# Nanobody variants against a DUF3194 domain-containing protein

The target is a DUF3194 domain-containing protein.

Target sequence: MTKDTFTDKLIEELCVLAEKTIRSYIFSKFSISDILYFNITVDAHLLDDGQLTFDVNVELTLHPKFSQNDVEAVINEAVEKCFKELDKRMSNVEFM

Starting nanobody, numbered sequentially along its chain: EVQLVESGGGLVQAGGSLRLSCVASGIGISPHYMAWYRQPPGNERDWVATIKLLMVMYADSVKGRFTVSRDNAKNTLYLQMNSLEPEDTATYYCWDMDNLIWGQGTLVTVSS

Backbone model:
């Protein structure tokens, strides 16, 4: 695998897919009236050794009937689903 | 017979560094989704980072401070933790998402 595997276009596509997947998952678990605040950012960095890293920030505030543990659990689930979707996208990329 | 064993935890002062190791036996972890989670005292496990092949994803709370790496020859996953804060105090767990296997955990305590 070389650093040419992660083109700028692919990296942009992966960031968009990550944001979309996390947003879709969270809005599938809660009604819009239960979500008091939601913000997501995904920053990608291609390192010199060919590793692509993503820094993911999910800010979620739910209606007070939900606990902080409920917030953390759904974020964890969303991130796991996100990473699996990125991996599916990468299955069509040739590696050497 | 299949195990993940974390090590490297301990007591460290704020601002310090630790490197955690997760050694796998009975399976190869190179192609797997591997993750680090942490469980602060009295709380649920929180996601820290996930790695597969050349892709790594980090929680924002550890951005720029923690680095995941893997040594395939040693079948070992690492978590380099720098600039540690008291809020990083937790039991750290290695997770093989493909086989649904957790390690036993290693305790990190960060004192102010």

All structures and outcomes here are computed predictions, untested by experiment.

## CDR1 and CDR2 along the target's helix and strand

What does M55L, in the binder's CDR2, do to the starting design?

Prediction: It is expected to help, and this design becomes the incumbent, the one on which the next change is made. Leucine keeps methionine's contacts with target F83 and L86, gives up M90, and adds F54 and D87. Binder V56 also reaches target T53, and binder M57 reaches target V79. Leucine may fit more snugly between the target's strand and helix.

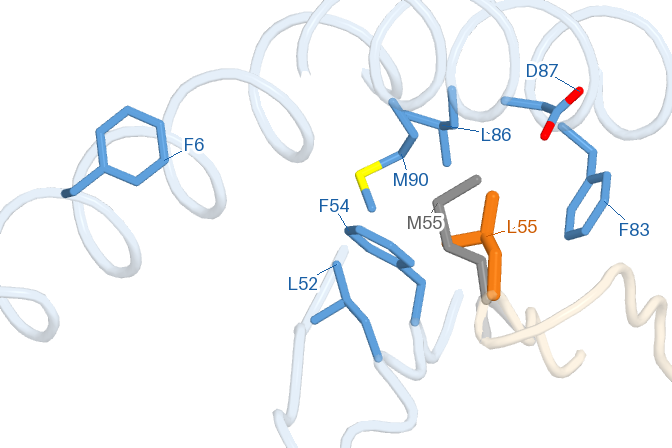
M55L, with the old side chain gray, the new one orange, and target residues including F54, F83 and L86 blue. These views use one predicted model apiece and draw its polar contacts as dashes; a bond that most other predictions lack is treated as absent in the text.

How does the isomer fare, with L55I?

Prediction: The change is expected to hurt, so leucine stays. Isoleucine still touches target F54 and F83 but trades L86 and D87 for F6 and M90, while binder M57 loses target V79. Branching next to the backbone may suit this space less well.

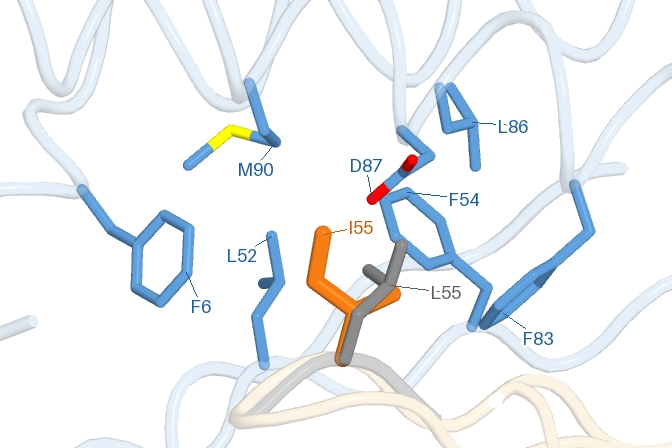
L55I among target F6, F54, F83, L86 and M90.

What follows from Y33H in the binder's CDR1?

Prediction: This is expected to help greatly and joins the incumbent. Like tyrosine, histidine lies against target F83 and K84 and hydrogen-bonds to D87. The gains are nearby: binder W95 bonds to target E80, and binder M97 meets target K84. The smaller ring may let CDR3 settle against the helix.

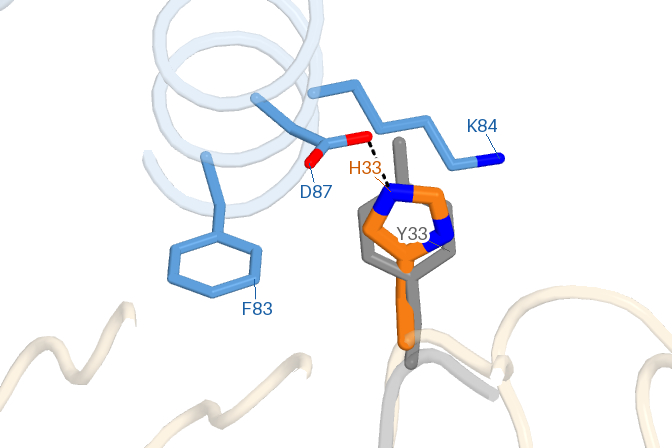
Y33H beside target F83, K84 and D87.

What happens with M57F in CDR2?

Prediction: It is expected to hurt badly, and methionine remains. Methionine spans target F54, V56, V79, C82 and F83, whereas phenylalanine keeps F54 and F83 and adds L86. Binder K52 and L55 both lose target F83, suggesting that a rigid ring unsettles a hydrophobic patch that a flexible chain fills well.

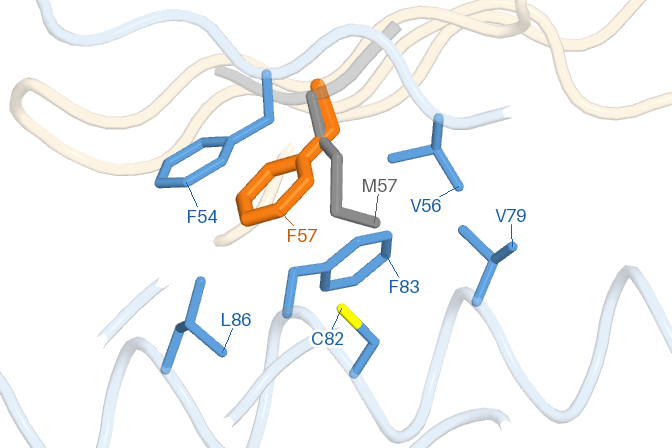
M57F with target F54, V56, V79, C82 and F83.

Does the binder change V56A matter?

Prediction: Little difference is expected, and the incumbent stands. Alanine gives up valine's packing against target Q51 and T53 but retains the backbone hydrogen bonds to L52 and F54. Those bonds, which pair CDR2 with the target's strand, probably matter more than the side chain.

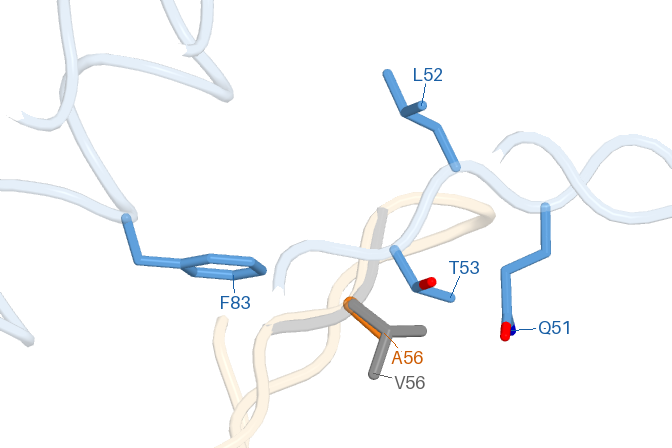
V56A near target Q51, L52 and T53.

How does the binder respond to T50W in CDR2?

Prediction: Tryptophan is expected to hurt severely and is dropped. Threonine rests against target F83, but the new design has no reliably modelled placement, so its contacts cannot be compared. The large ring plausibly lacks room against the helix.

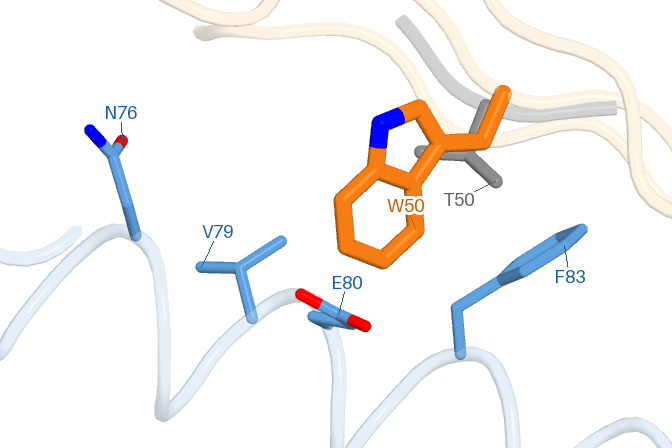
T50W with target N76, V79, E80 and F83.

## CDR3 and the CDR2 strand

What is the effect of M97S in the binder's CDR3?

Prediction: This change is expected to hurt a great deal, so methionine stays. Its packing against target E80 and K84 gives way to a serine hydrogen bond with E80. Binder H33 and Y37 also lose their bonds to target D87 and E80, respectively. Methionine may support the surrounding polar contacts by covering the nonpolar stems of charged side chains.

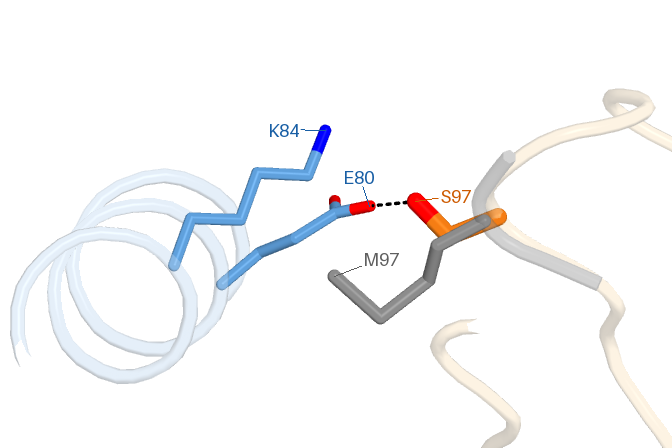
M97S beside target E80 and K84.

And serine in CDR2, with Y58S?

Prediction: It is expected to hurt and is not kept. The backbone bonds to target F54 and V56 persist, while tyrosine's contact with target T53 is replaced by a hydrogen bond to D55. For serine, that exchange apparently falls short.

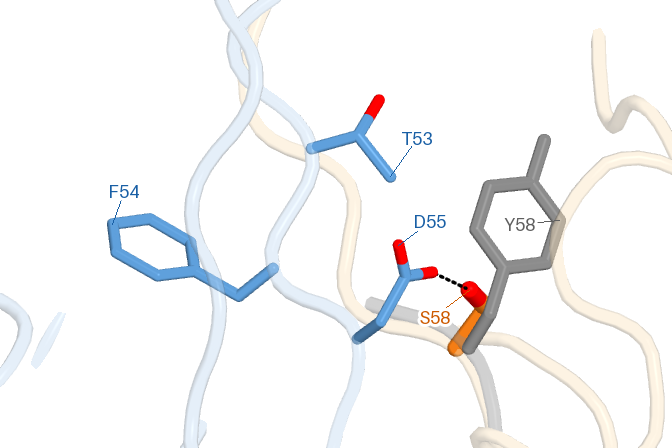
Y58S along target T53, F54 and D55.

What does a positive charge do in CDR3, with W95R?

Prediction: The design is expected to fare about the same, leaving the incumbent in place. Tryptophan hydrogen-bonds to target E80, which arginine only grazes despite its opposite charge. Binder Y37 loses its bond to E80 too, and binder L55 shifts its packing. The contacts do not explain why these losses cost so little.

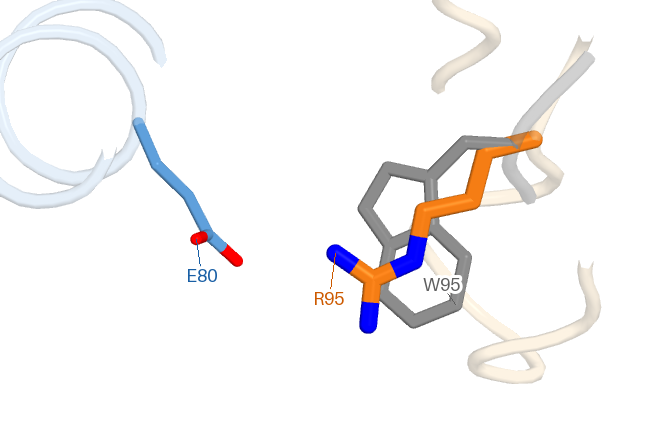
W95R next to target E80.

How does an aromatic ring fare in CDR2, with L55Y?

Prediction: Tyrosine is expected to hurt greatly, and leucine is retained. Leucine nestles among target F54, F83, L86 and D87, whereas the tyrosine design yields no dependable arrangement of the complex. A bulky ring with a polar tip is probably hard to accommodate here.

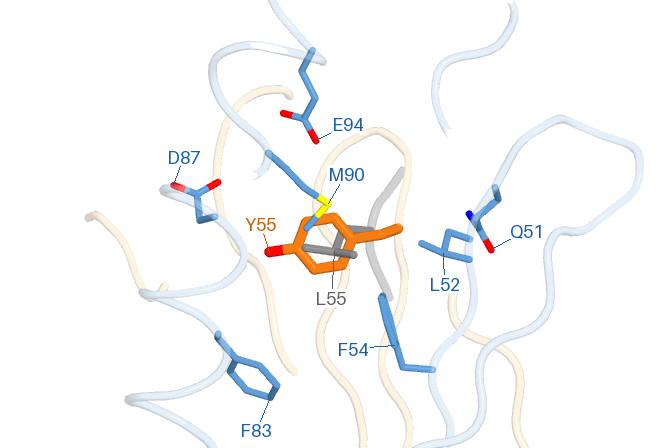
L55Y with target residues including F54, F83, D87 and M90.

## Across the CDR loops

What comes of P31E in the binder's CDR1?

Prediction: The change is expected to help and is carried forward. Neither proline nor glutamate holds a lasting contact with the target, so contacts do not explain the gain. An effect on loop shape or charge is possible.

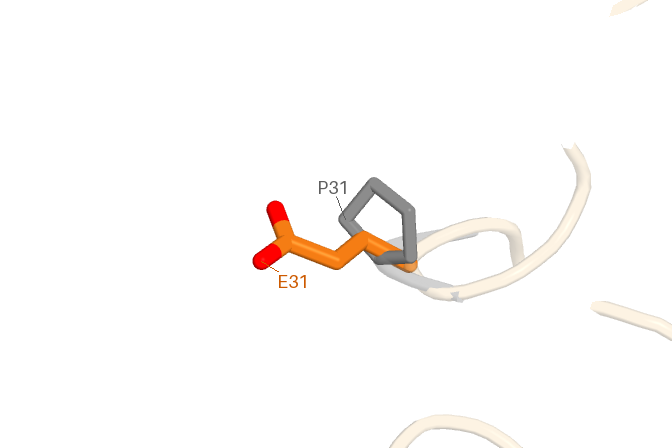
P31E, with no target residue close enough to draw.

What about a shorter side chain in CDR2, with L55V?

Prediction: It is expected to hurt badly, so leucine stays. Like isoleucine, valine exchanges target L86 and D87 for F6 and M90, and binder M57 loses target V79. Both residues branch next to the backbone, and valine's smaller size may worsen an already awkward fit.

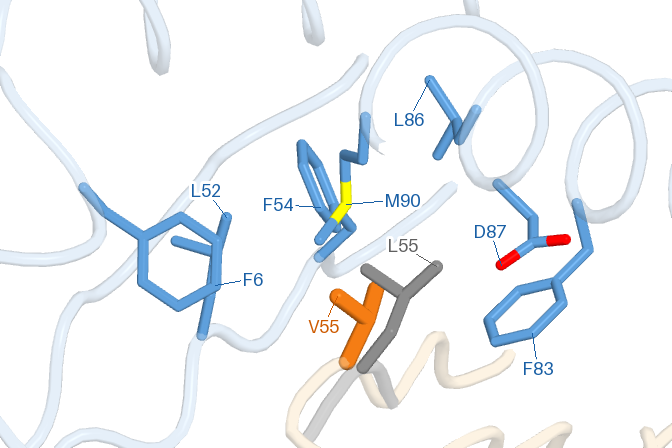
L55V among target F6, F54, F83, L86 and M90.

How does CDR3 take M97Y?

Prediction: This design is set aside, as the change is expected to hurt severely. Tyrosine keeps methionine's contact with target E80 but loses K84. As with serine, binder H33 and Y37 lose their hydrogen bonds to the helix, which suggests that bulk alone cannot replace methionine's shape.

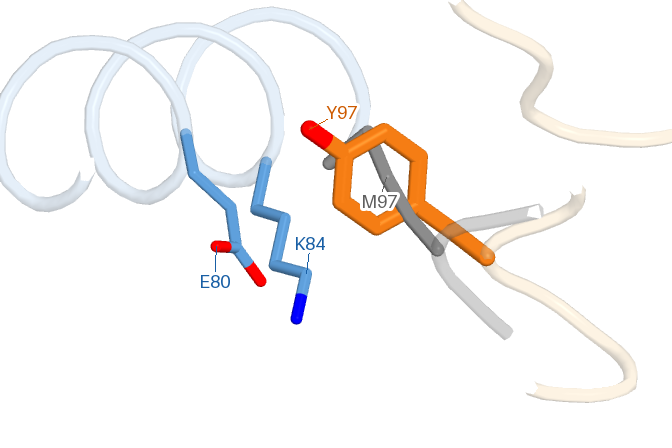
M97Y beside target E80 and K84.

What does L54F do in the binder's CDR2?

Prediction: No real change is expected, and leucine remains. Packing moves from target G50 and Q51 to L52 and M90, and binder E44 gains a hydrogen bond to target N69. The backbone bond to target L52 survives and may be this position's main contribution.

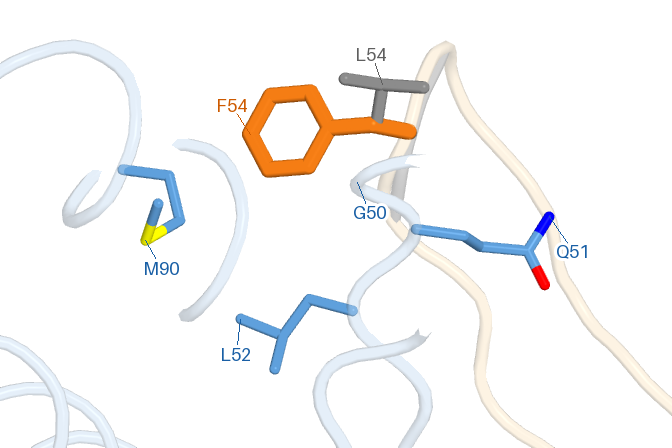
L54F near target G50, Q51, L52 and M90.

What about the neighbouring binder change, L53N?

Prediction: Asparagine is expected to help, giving a new incumbent. Neither residue touches the target consistently, so the contacts offer no explanation. A polar side chain may suit the local surroundings, or asparagine may favor the loop's turn.

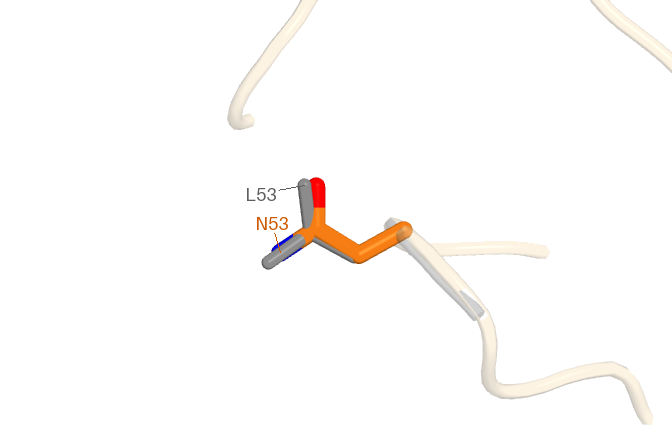
L53N, with no target residue near enough to be shown.

## The paired strands and the helix beside CDR3

How does the binder fare with Y58N?

Prediction: It is expected to be about level with the incumbent, which keeps tyrosine. Asparagine loses target T53, bonds to D55 and preserves the backbone bonds to target F54 and V56. Serine makes the same exchange and fares worse, a difference these contacts leave unexplained.

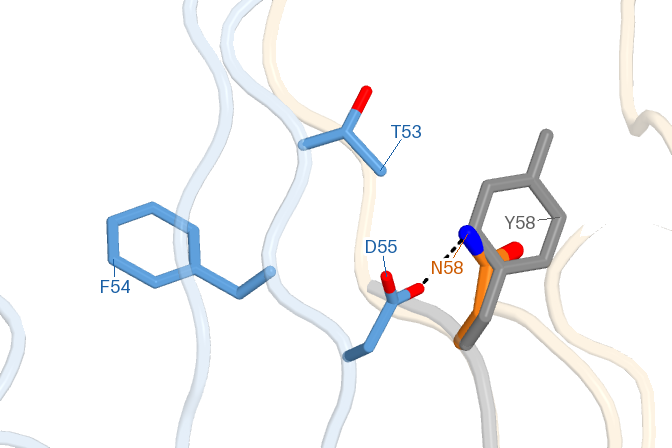
Y58N along target T53, F54 and D55.

What is the effect of L54V in CDR2?

Prediction: Valine is expected neither to help nor to hurt, and is not adopted. Leucine's packing against target G50 and Q51 disappears while the backbone bond to L52 holds, again suggesting that the backbone matters most here.

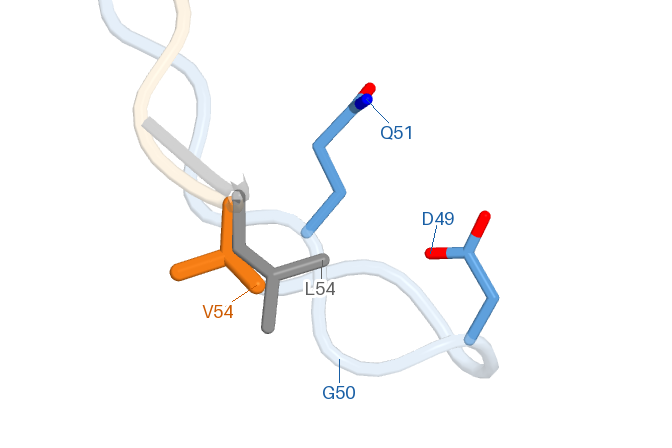
L54V near target D49, G50 and Q51.

What happens with M97H in CDR3?

Prediction: Histidine is expected to hurt, so methionine stays. It preserves the packing against target E80 and K84 and adds hydrogen bonds to both. However, binder H33 loses its contact with target K84 and its bond to D87. Every replacement at binder position 97 breaks that bond, a possible shared cause of their decline.

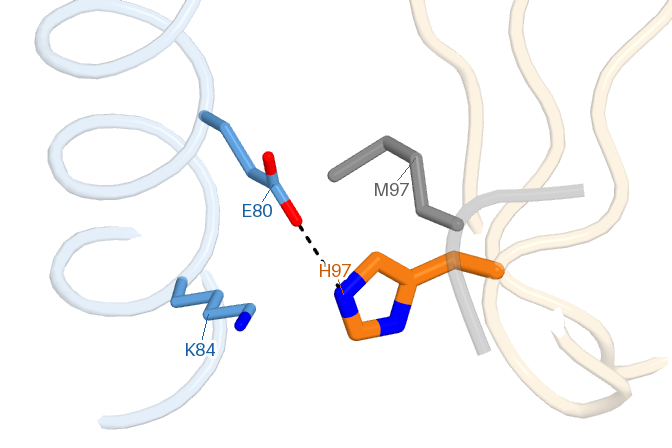
M97H beside target E80 and K84.

Does a hydroxyl group matter in CDR2, with V56T?

Prediction: The change is expected to be neutral, and valine is kept. Where valine leans on target Q51 and T53, threonine hydrogen-bonds to both and still rests against Q51, with the backbone pairing intact. The new bonds may merely replace bonds to water.

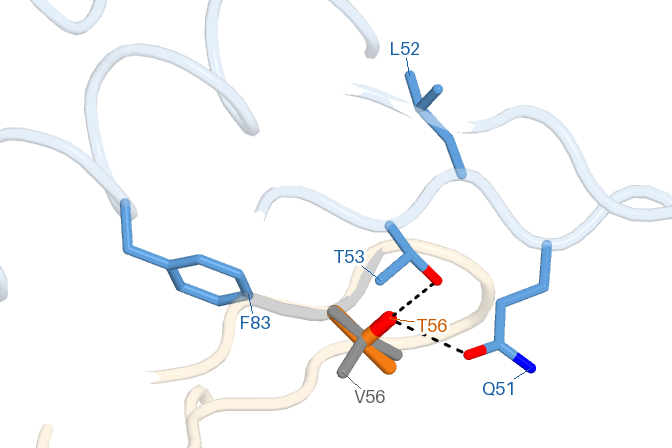
V56T near target Q51, L52 and T53.

## The whole interface

The best design overall combines P31E, Y33H, L53N and M55L. It is predicted to be far better than the start, with a confidently modelled interface.

Final sequence: EVQLVESGGGLVQAGGSLRLSCVASGIGISEHHMAWYRQPPGNERDWVATIKNLLVMYADSVKGRFTVSRDNAKNTLYLQMNSLEPEDTATYYCWDMDNLIWGQGTLVTVSS

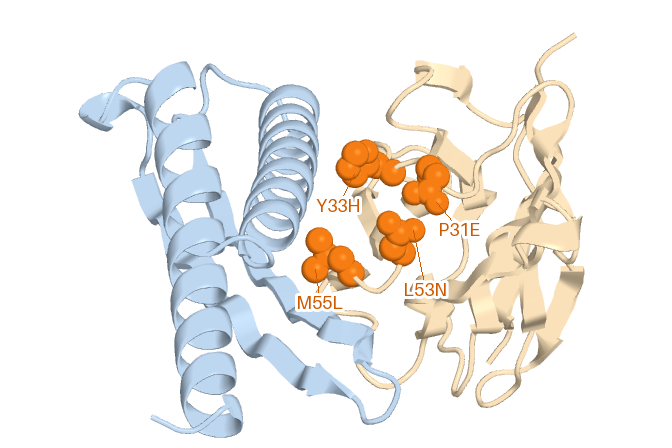
The final complex, with the target pale blue, the binder pale orange, and side chains that differ from the start as orange spheres.

The predictions favor a binder that pairs its backbone with target L52, F54 and V56, using binder positions 54, 56, 58 and 60. Side chains at 54 and 56 have some freedom, while 58 does better with tyrosine or asparagine than with serine. Around target F83, shape appears to matter more: the binder does best with leucine at 55, flexible methionine at 57 and compact threonine at 50.

Along the charged part of the helix, the favored binder residues are histidine at 33 and methionine at 97, accompanied by a salt bridge from binder K52 to target D87. Outside the direct contacts, glutamate at binder position 31 and asparagine at 53 are expected to help.

The predictions argue against large rings at binder positions 50, 55 and 57, branching next to the backbone at 55, and replacing M97, even when the replacement makes new hydrogen bonds.